# Mutating a nanobody against Yarrowia YALI0D11125p

The target is YALI0D11125p, a protein from the yeast Yarrowia, and the binder is a 117-residue nanobody.

Target sequence: MSFPTTPRINSGLLGDFYGKTVRIIGKVESQDGEIVNLDANGPVKVKSDGSDYVVGHFYEVVGKVEGSDQIVGLTATDFGENINPEQVKKLVGYCQKFPSVFGEA

Starting nanobody: EVQLVESGGGLVQTGGSLRLSCTASGSIFSKGTTGWYRQVPGTQYELVAGINHVGKTGYEDSVKGRFTISRDNAKNTLYLQMNSLKPEDTGMYYCAGFNSRYLTYSWGQGTQVTVSS

Predicted complex (target, then binder):
């Protein structure tokens, strides 16, 4: 059995992960058809599979990076409104600085 | 929500040692990414040492070689062994854990470590 690596990143890291599957935690700012606009310490466009996203909620989206500002969403989990964005920003920083601890098990 | 209680802080002279303990009310150390964080008042907290559910560890550069994180899953307890302490290590030390399935942090109330010159 293999365990694919899905690192947690934010908007500013998208360019480093082209073609990779990543995890992004962000707040939904709008949805225009299949395009979901997230704020994940910066803008991220998610091409959804037709799933409805709730504006104002935080989601963790697993998706494939397809550009400097966009991913193709594979799955998403709704975490509601009560997520601390400063803790998420720090978490992404820890994932980059300490990948063996905050990365894939 | 898991409750975390730290102990073992205190006043120690430069070059001394302390061992911090953190007891959890639930199974966080075998399931999450947990660690020790420190903060000088008026600053942001920073990770000192972390350990994930499979036992991999990581350390801030300024404590590598001096601090050792460990856990005892049977006792629901996380430890930080701090050797060769320096005045720069003074701060409030918090045990905390992140559960990625729920995007939740659980924090203890902290234990003060003061290293005198």
């Amino acid at each position: 059995m293999s365990f694919p690596t899905t690192p947690r990143i934010n908007s500013g890291l998208l360019g480093d992960f082209y073609g990779k599957t990543v995890r992004i935690i962000g707040k939904v700012e709008s949805q225009d058809g299949e395009i979901v606009n997230l704020d994940a310490n910066g803008p991220v466009k998610v091409k959804s599979d037709g799933s409805d996203y709730v504006v104002g909620h935080f989601y963790e989206v697993v998706g494939k990076v397809e550009g400097s500002d966009q991913i193709v969403g594979l799955t998403a989990t709704d975490f509601g409104e009560n997520i601390n964005p400063e803790q998420v920003k720090k978490l992404v920083g820890y994932c980059q600085k300490f990948p063996s601890v905050f990365g894939e098990a | 929500e898991v409750q975390l209680v730290e102990s073992g802080g205190g006043l120690v002279q430069t070059g001394g040692s302390l061992r911090l303990s953190c007891t959890a009310s639930g199974s966080i150390f075998s399931k999450g990414t947990t660690g020790w964080y420190r903060q000088v008042p008026g600053t942001q907290y920073e990770l000192v040492a972390g350990i994930n559910h499979v036992g991999k560890t990581g350390y801030e550069d300024s404590v590598k070689g001096r601090f050792t994180i460990s856990r005892d899953n049977a006792k629901n307890t996380l430890y930080l062994q701090m050797n060769s302490l320096k005045p720069e290590d003074t701060g409030m030390y918090y045990c905390a854990g992140f559960n990625s399935r729920y995007l939740t942090y659980s924090w203890g109330q902290g234990t003060q470590v003061t290293v005198s010159s």

The site on the target combines helical residues (Gln87, Val88, Lys90, Leu91, Tyr94, Ser100, Val101, Phe102), strand residues (Ile25, Phe79) and loop residues (Ile83, Phe98, Glu104, Ala105). Numbering is sequential along each chain, with no antibody scheme. Below, target residues are always marked as such, and all others are the binder's.

Each round mutates the template, meaning the best design so far. All structures and effects on binding are computed, not measured.

## Round 1: serine in place of Gly50, arginine in place of Gly58, leucine in place of Phe98, phenylalanine in place of Leu103

Both CDR2 glycines graze target Val101. In CDR3, Phe98 rests on target Leu91, and Leu103 on target Ile25 and Phe79.

The predicted change in binding is a large decrease, so the template stays. No reliable pose emerges. Crowding from the larger side chains is possible, but no single mutation can be blamed.

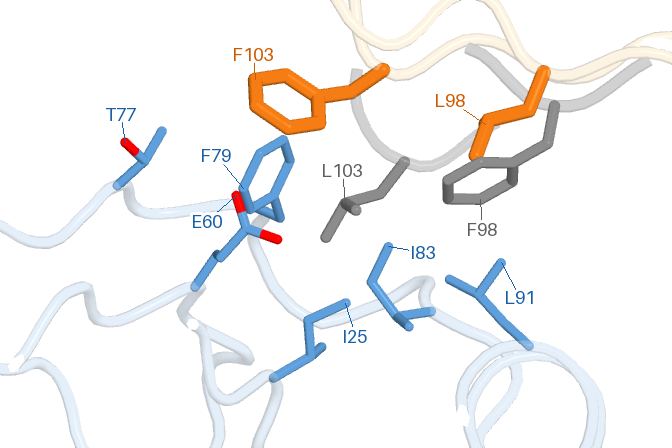
Phe103 and Leu98, laid onto the template's pose near target Ile25, Phe79 and Leu91, with old side chains gray, new ones orange and target residues blue. Throughout, dashed lines are the polar contacts of just the one model drawn; the description keeps to bonds found in a majority of the models.

## Round 2: threonine in place of Gly50 and Ile51, phenylalanine in place of Arg101, glutamate in place of Tyr105

Gly50 and Ile51 brush target Val101, Arg101 skims target Phe79, and Tyr105 lies against target Gln87.

Predicted binding suffers, and the mutations are dropped. Thr50 meets target Phe98, Val101 and Phe102, and Glu105 forms a salt bridge with target Lys90. However, framework Gln44 and Tyr45 lose their hydrogen bonds to that lysine, so the new charge pair may displace more than it adds.

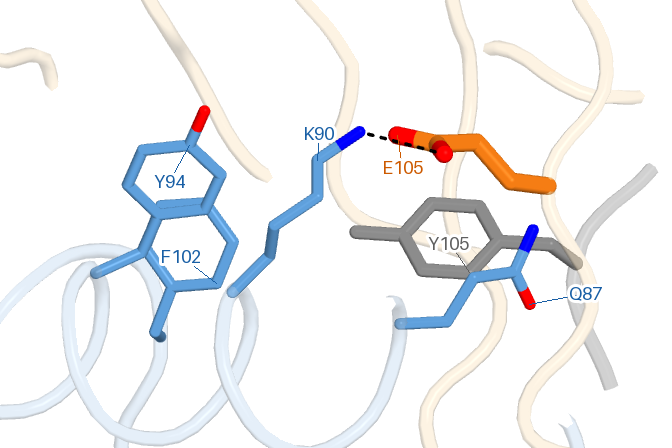
Glutamate in place of Tyr105, with target Gln87, Lys90 and Tyr94.

## Round 3: alanine in place of Thr57, arginine in place of Tyr102

Thr57 in CDR2 lightly touches target Ser100 and Val101, while Tyr102 in CDR3 just reaches target Phe79.

After these mutations, the modelled affinity is about the same, and the template stands. Both new side chains make only glancing contacts, which probably explains the indifference.

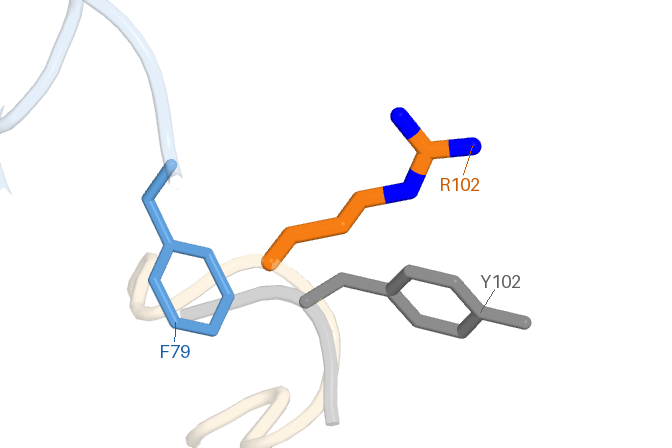
Arginine in place of Tyr102, beside target Phe79.

## Round 4: isoleucine in place of Thr33, asparagine in place of Lys56, glycine in place of Ser100, tryptophan in place of Tyr105

Thr33 in CDR1 sits on target Val101 and Phe102, and Tyr105 on target Gln87. Lys56 grazes target Ser100 and Val101, while the binder's Ser100 skims target Arg8 and Phe79.

This set strengthens predicted binding and becomes the template. Ile33 additionally reaches target Ala105, Asn56 hydrogen-bonds to the backbone of target Ser100, and Trp105 settles against target Tyr94 and Phe102. Gly100 makes little contact. The added nonpolar packing plausibly outweighs a lost backbone hydrogen bond between Leu47 and target Tyr94, though the four contributions cannot be separated.

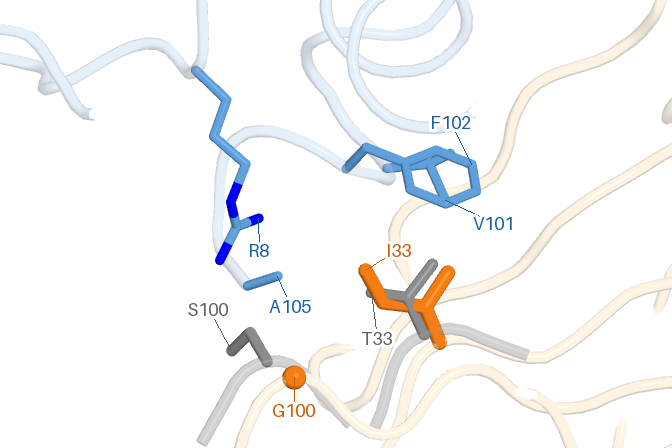
Isoleucine in place of Thr33 and glycine in place of Ser100, with target Arg8, Val101, Phe102 and Ala105.

## Round 5: tyrosine in place of Asn52 and Phe98

Asn52 in CDR2 lies against target Val101 and hydrogen-bonds to the backbone of target Ser100 and Val101. Phe98 contacts target Leu91.

Judged against the template, the pair confers greatly diminished predicted binding and is discarded. The variant cannot be placed with confidence. One inference is that a bulky ring cannot fit where asparagine's short amide meets the target backbone.

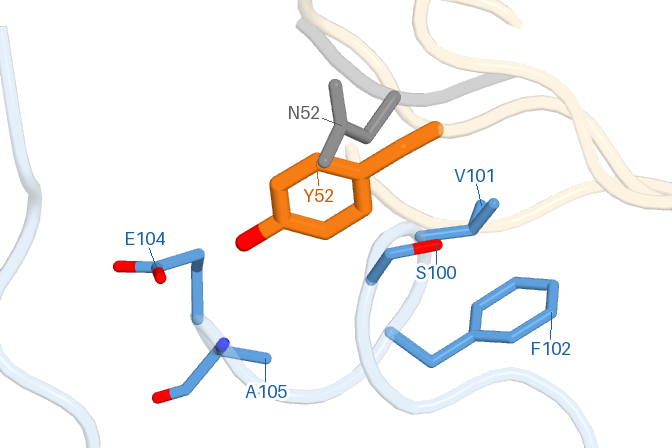
Tyrosine in place of Asn52, near target Ser100, Val101 and Glu104.

## Round 6: isoleucine in place of Phe98, tryptophan in place of Gly100, phenylalanine in place of Tyr102, valine in place of Leu103

Phe98 rests on target Leu91, and Leu103 on target Ile25, Phe79 and Ile83. Gly100 and Tyr102 brush target Phe79.

Computed affinity stays near baseline, so the template is unchanged. Ile98 shifts to target Phe102, Trp100 covers target Arg8, Leu91 and Ala105, and Val103 moves to target Gln87, Val88 and Leu91. The binder's Phe102 remains peripheral. Gains and losses appear to cancel.

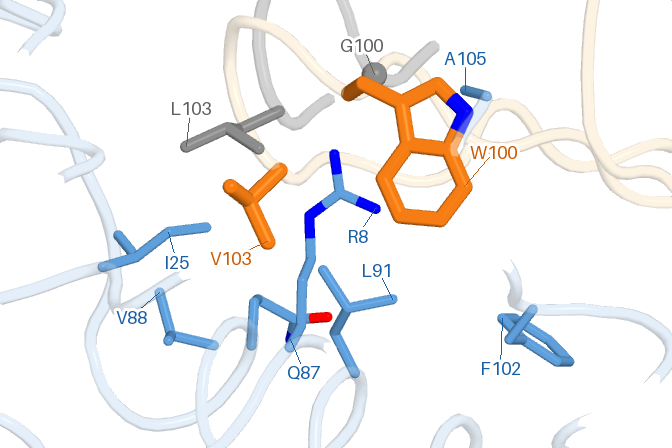
Valine in place of Leu103 and tryptophan in place of Gly100, with target Arg8, Val88 and Leu91.

## Round 7: tryptophan in place of Tyr102, glutamine in place of Trp105

Tyr102 skims target Phe79 and Ile83, while Trp105 presses against target Tyr94 and Phe102.

The expected effect is a large drop in binding, and the template is retained. Trp102 only grazes target Phe79, and Gln105 hardly reaches target Gln87. Losing the indole's aromatic packing is the likely cost, even though Phe98 picks up target Phe102.

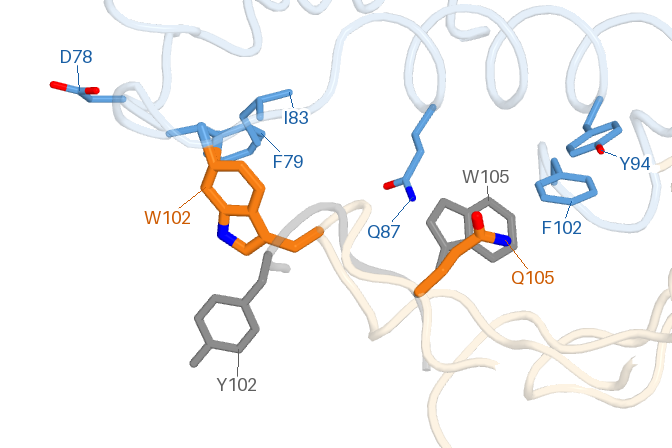
The new Trp102 and Gln105, with target Phe79, Gln87, Tyr94 and Phe102.

## Round 8: tyrosine in place of Gly32, isoleucine in place of Leu103

Gly32 in CDR1 has no lasting target contact. Leu103 occupies the hydrophobic patch of target Ile25, Phe79 and Ile83.

Modelled binding improves, and both mutations enter the template. Ile103 keeps that patch and adds target Gln87, Val88 and Leu91, while Phe98 gains target Phe102 and Trp105 gains target Lys90. Branching nearer the backbone may help isoleucine span strand and helix. Tyr32 finds no steady partner, although an indirect role remains possible.

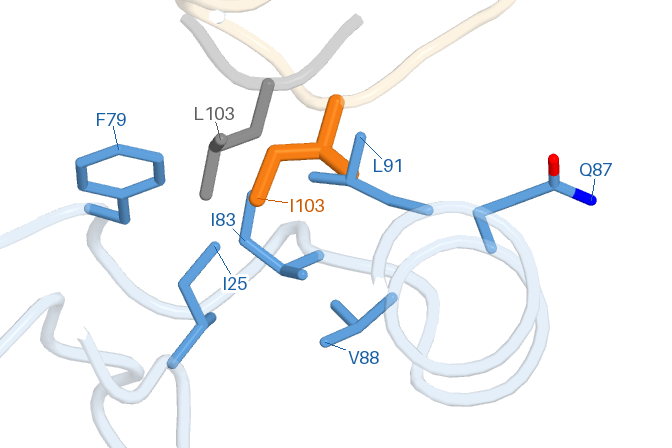
Isoleucine in place of Leu103, among target Ile25, Phe79, Ile83, Gln87, Val88 and Leu91.

## Round 9: leucine in place of Phe98, glutamate in place of Gly100

Phe98 now contacts target Leu91 and Phe102, and Gly100 grazes target Phe79.

Afterward, predicted affinity is essentially the same, and neither mutation is kept. Glu100 forms a salt bridge with target Arg8 and Leu47 gains target Phe102, but Leu98 lacks the contact with target Leu91 and Ile33 loses target Val101. This looks like an even trade.

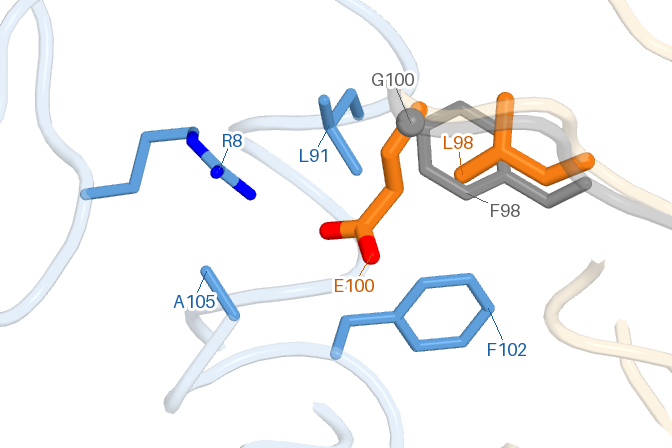
The new Leu98 and Glu100, with target Arg8, Leu91 and Phe102.

## Round 10: isoleucine in place of Gly50 and Tyr102, tryptophan in place of Asn52, phenylalanine in place of Thr57

Gly50 brushes target Val101, and Tyr102 target Ile83. Asn52 hydrogen-bonds to the backbone of target Ser100 and Val101, and Thr57 has a backbone hydrogen bond with that serine.

The combination sharply weakens computed binding and is set aside. There is no dependable pose to inspect, but three enlarged CDR2 side chains could well obstruct the close approach those bonds need.

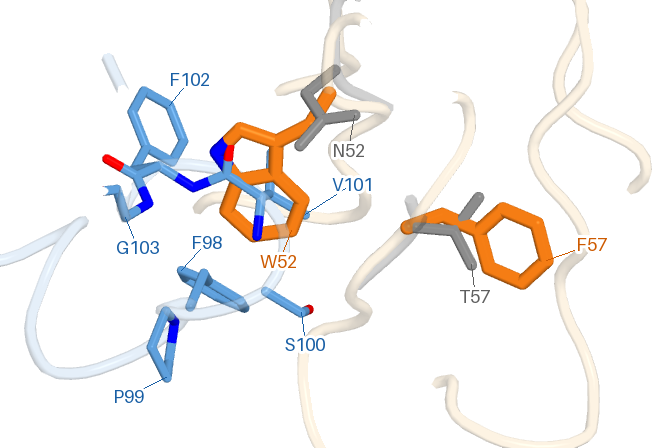
Trp52 and Phe57, laid onto the template's pose near target Ser100 and Val101.

## Round 11: phenylalanine in place of Ile51, asparagine in place of Arg101

Ile51 has slight contact with target Val101, as Arg101 does with target Phe79.

Compared with the template, these confer no clear change in predicted binding and are not adopted. Phe51 stays marginal, Asn101 has no steady contact, and Trp105 gains target Phe102. Neither mutated position seems to carry much of the interface.

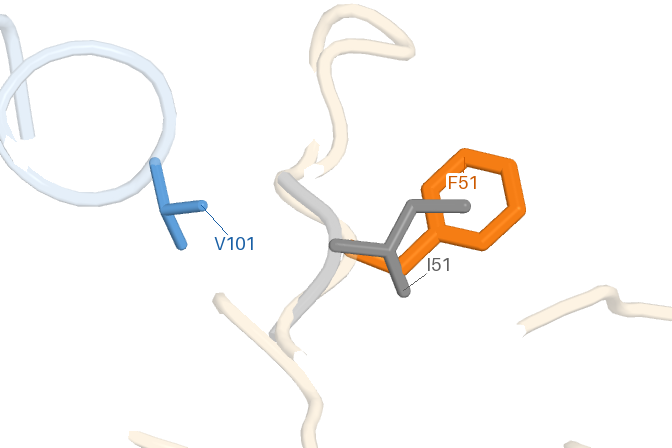
Phenylalanine in place of Ile51, beside target Val101.

## Round 12: leucine in place of Phe98, phenylalanine in place of Trp105

Phe98 sits on target Leu91 and Phe102. Trp105 lies along the target helix at Gln87, Lys90, Leu91 and Tyr94.

The pair lowers expected affinity far below that of the template, which stays. Phe105 makes no lasting contact, Leu98 holds only target Phe102, and Ile103 leaves target Ile25 and Phe79. Gains elsewhere, including a salt bridge from Glu60 to target Lys97, do not compensate. Since round 9 tolerates Leu98, the smaller ring at 105 is the likelier cause.

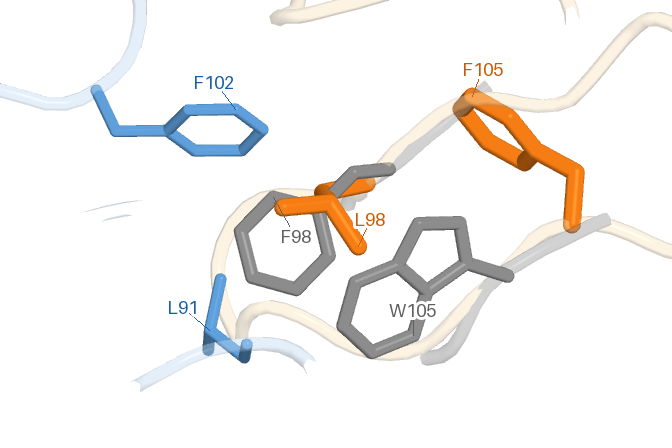
Phe105 and Leu98 near target Leu91 and Phe102, with the old binder laid onto the new pose.

## Round 13: glycine in place of Val54, serine in place of Thr104

Neither Val54 in CDR2 nor Thr104 in CDR3 touches the target consistently.

The prediction is an increase in binding, and this variant becomes the template. Gly54 just reaches target Glu104, and Ser104 has no steady partner. Trp105 gains target Phe102, while Asn52 loses its hydrogen bond to the backbone of target Val101. These contacts do not readily explain the gain.

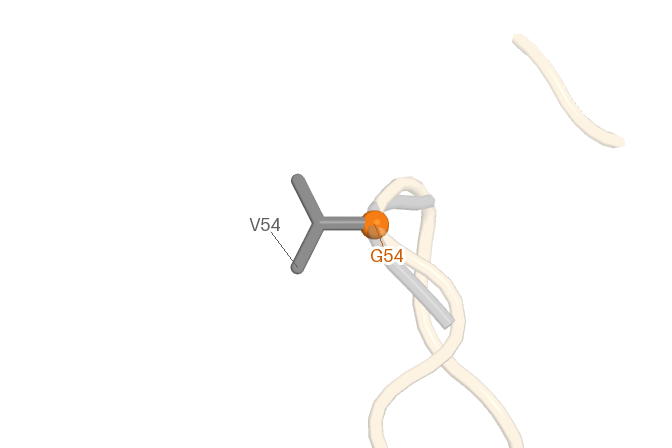
Glycine in place of Val54, with no target residue close enough to draw.

## Round 14: lysine in place of His53, arginine in place of Gly54, glutamate in place of Gly58, asparagine in place of Tyr59

These CDR2 residues touch only lightly: His53 and Gly54 at target Glu104, Gly58 at target Ser100 and Val101, and Tyr59 at target Phe98.

Computed binding is largely unaffected, and the template stands. Glu58 meets target Phe98 and hydrogen-bonds to the backbone of target Ser100, but Thr57 loses its bond to that serine, suggesting an exchange. Neither new positive charge pairs with target Glu104.

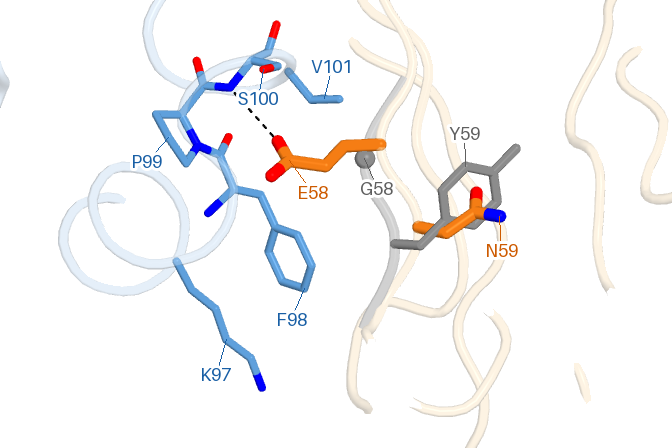
The new Glu58 and Asn59, with target Phe98, Ser100 and Val101.

## Round 15: serine in place of Asn52, tyrosine in place of Phe98

Asn52 rests on target Val101 and hydrogen-bonds to target Glu104 and the backbone of target Ser100. Phe98 contacts target Leu91 and Phe102.

With both mutations, modelled affinity is about level, and neither is carried forward. Ser52 keeps the packing without the hydrogen bonds, while Tyr98 adds target Ala105, perhaps compensating. Tolerance of Tyr98 here points to Tyr52 as the probable problem in round 5.

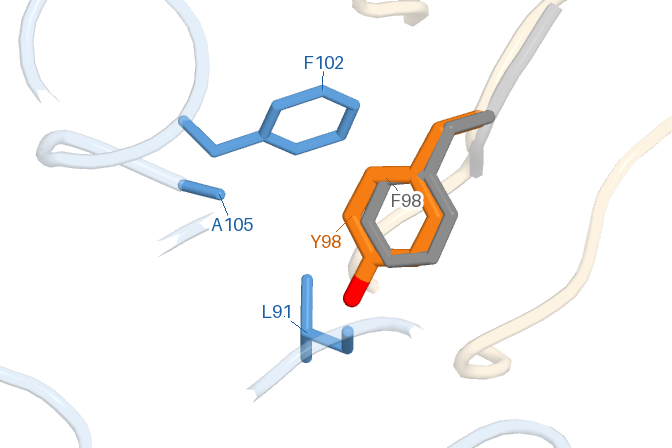
Tyrosine in place of Phe98, with target Leu91, Phe102 and Ala105.

## Round 16: phenylalanine in place of Ile33, glycine in place of Asn56

Ile33 nestles against target Val101, Phe102 and Ala105. Asn56 now only brushes target Ser100 and Val101.

These mutations weaken predicted binding and are dropped. Phe33 keeps the same partners and adds target Glu104, and Gly56 remains marginal, so the contacts give no clear reason. The ring may fit less well, or glycine may loosen CDR2.

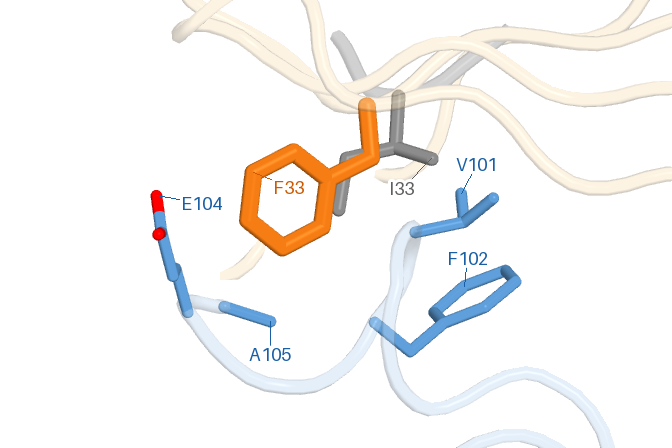
Phenylalanine in place of Ile33, with target Val101, Phe102, Glu104 and Ala105.

## Round 17: serine in place of Gly50, phenylalanine in place of Ile51, proline in place of Gly58, leucine in place of Phe98

Gly50, Ile51 and Gly58 all graze target Val101, while Phe98 lies on target Leu91 and Phe102.

Against the template, this set confers much poorer expected binding and is rejected. No trustworthy pose results. Phe51 and Leu98 are tolerated in other rounds, so suspicion falls on a side chain at 50 or proline's backbone constraint at 58.

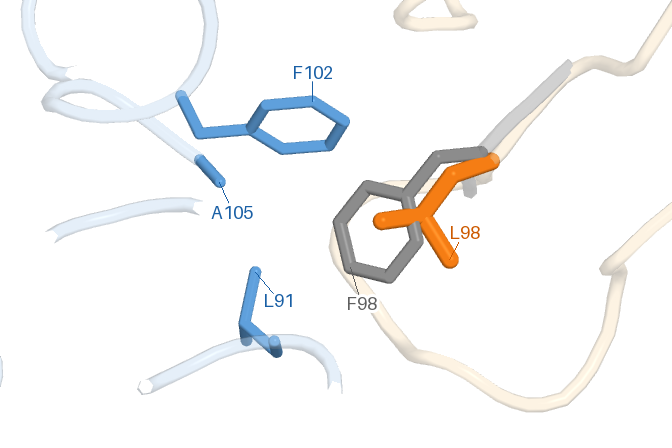
Leucine in place of Phe98, laid onto the template's pose near target Leu91, Phe102 and Ala105.

## The resulting design

The best design comes from round 13 and carries Tyr32, Ile33, Gly54, Asn56, Gly100, Ile103, Ser104 and Trp105. It is predicted to bind far better than the start, with a confidently modelled interface.

Final nanobody: EVQLVESGGGLVQTGGSLRLSCTASGSIFSKYITGWYRQVPGTQYELVAGINHGGNTGYEDSVKGRFTISRDNAKNTLYLQMNSLKPEDTGMYYCAGFNGRYISWSWGQGTQVTVSS

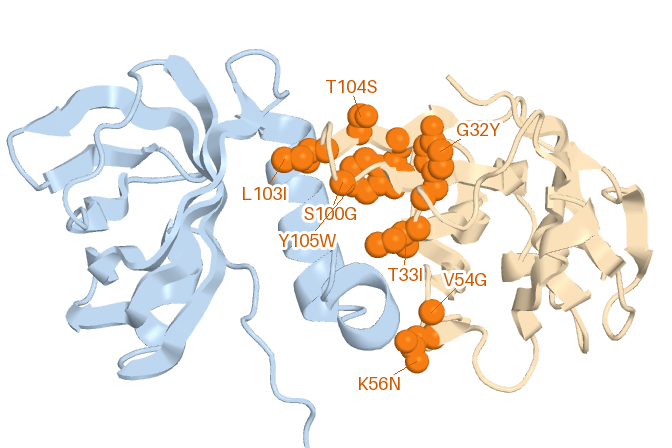
The whole final complex, with the target pale blue, the binder pale orange and the side chains that differ from the start as orange spheres.

## What this target wants from a binder

The predictions favor closely fitted hydrophobic side chains. Isoleucine at 33 covers target Val101, Phe102 and Ala105, and isoleucine at 103 joins the patch around target Phe79 to the neighboring helix. Tryptophan at 105 spans that helix and target Phe102. Position 98 accepts phenylalanine, tyrosine, leucine or isoleucine in some combinations, with the rings reaching both target Leu91 and Phe102. Framework Tyr37 and Leu47 add packing against target Tyr94.

In CDR2, the predictions favor a small polar residue at 52, with Asn52 and Thr57 hydrogen-bonding to target Ser100. They argue against large aromatics at 52 and smaller replacements for Trp105. Glycine is the safest choice at 50, since every variant replacing it fares worse, though always alongside other mutations. No variant with an added salt bridge improves predicted binding, so fit to the nonpolar surface appears to matter more here than extra charge pairs.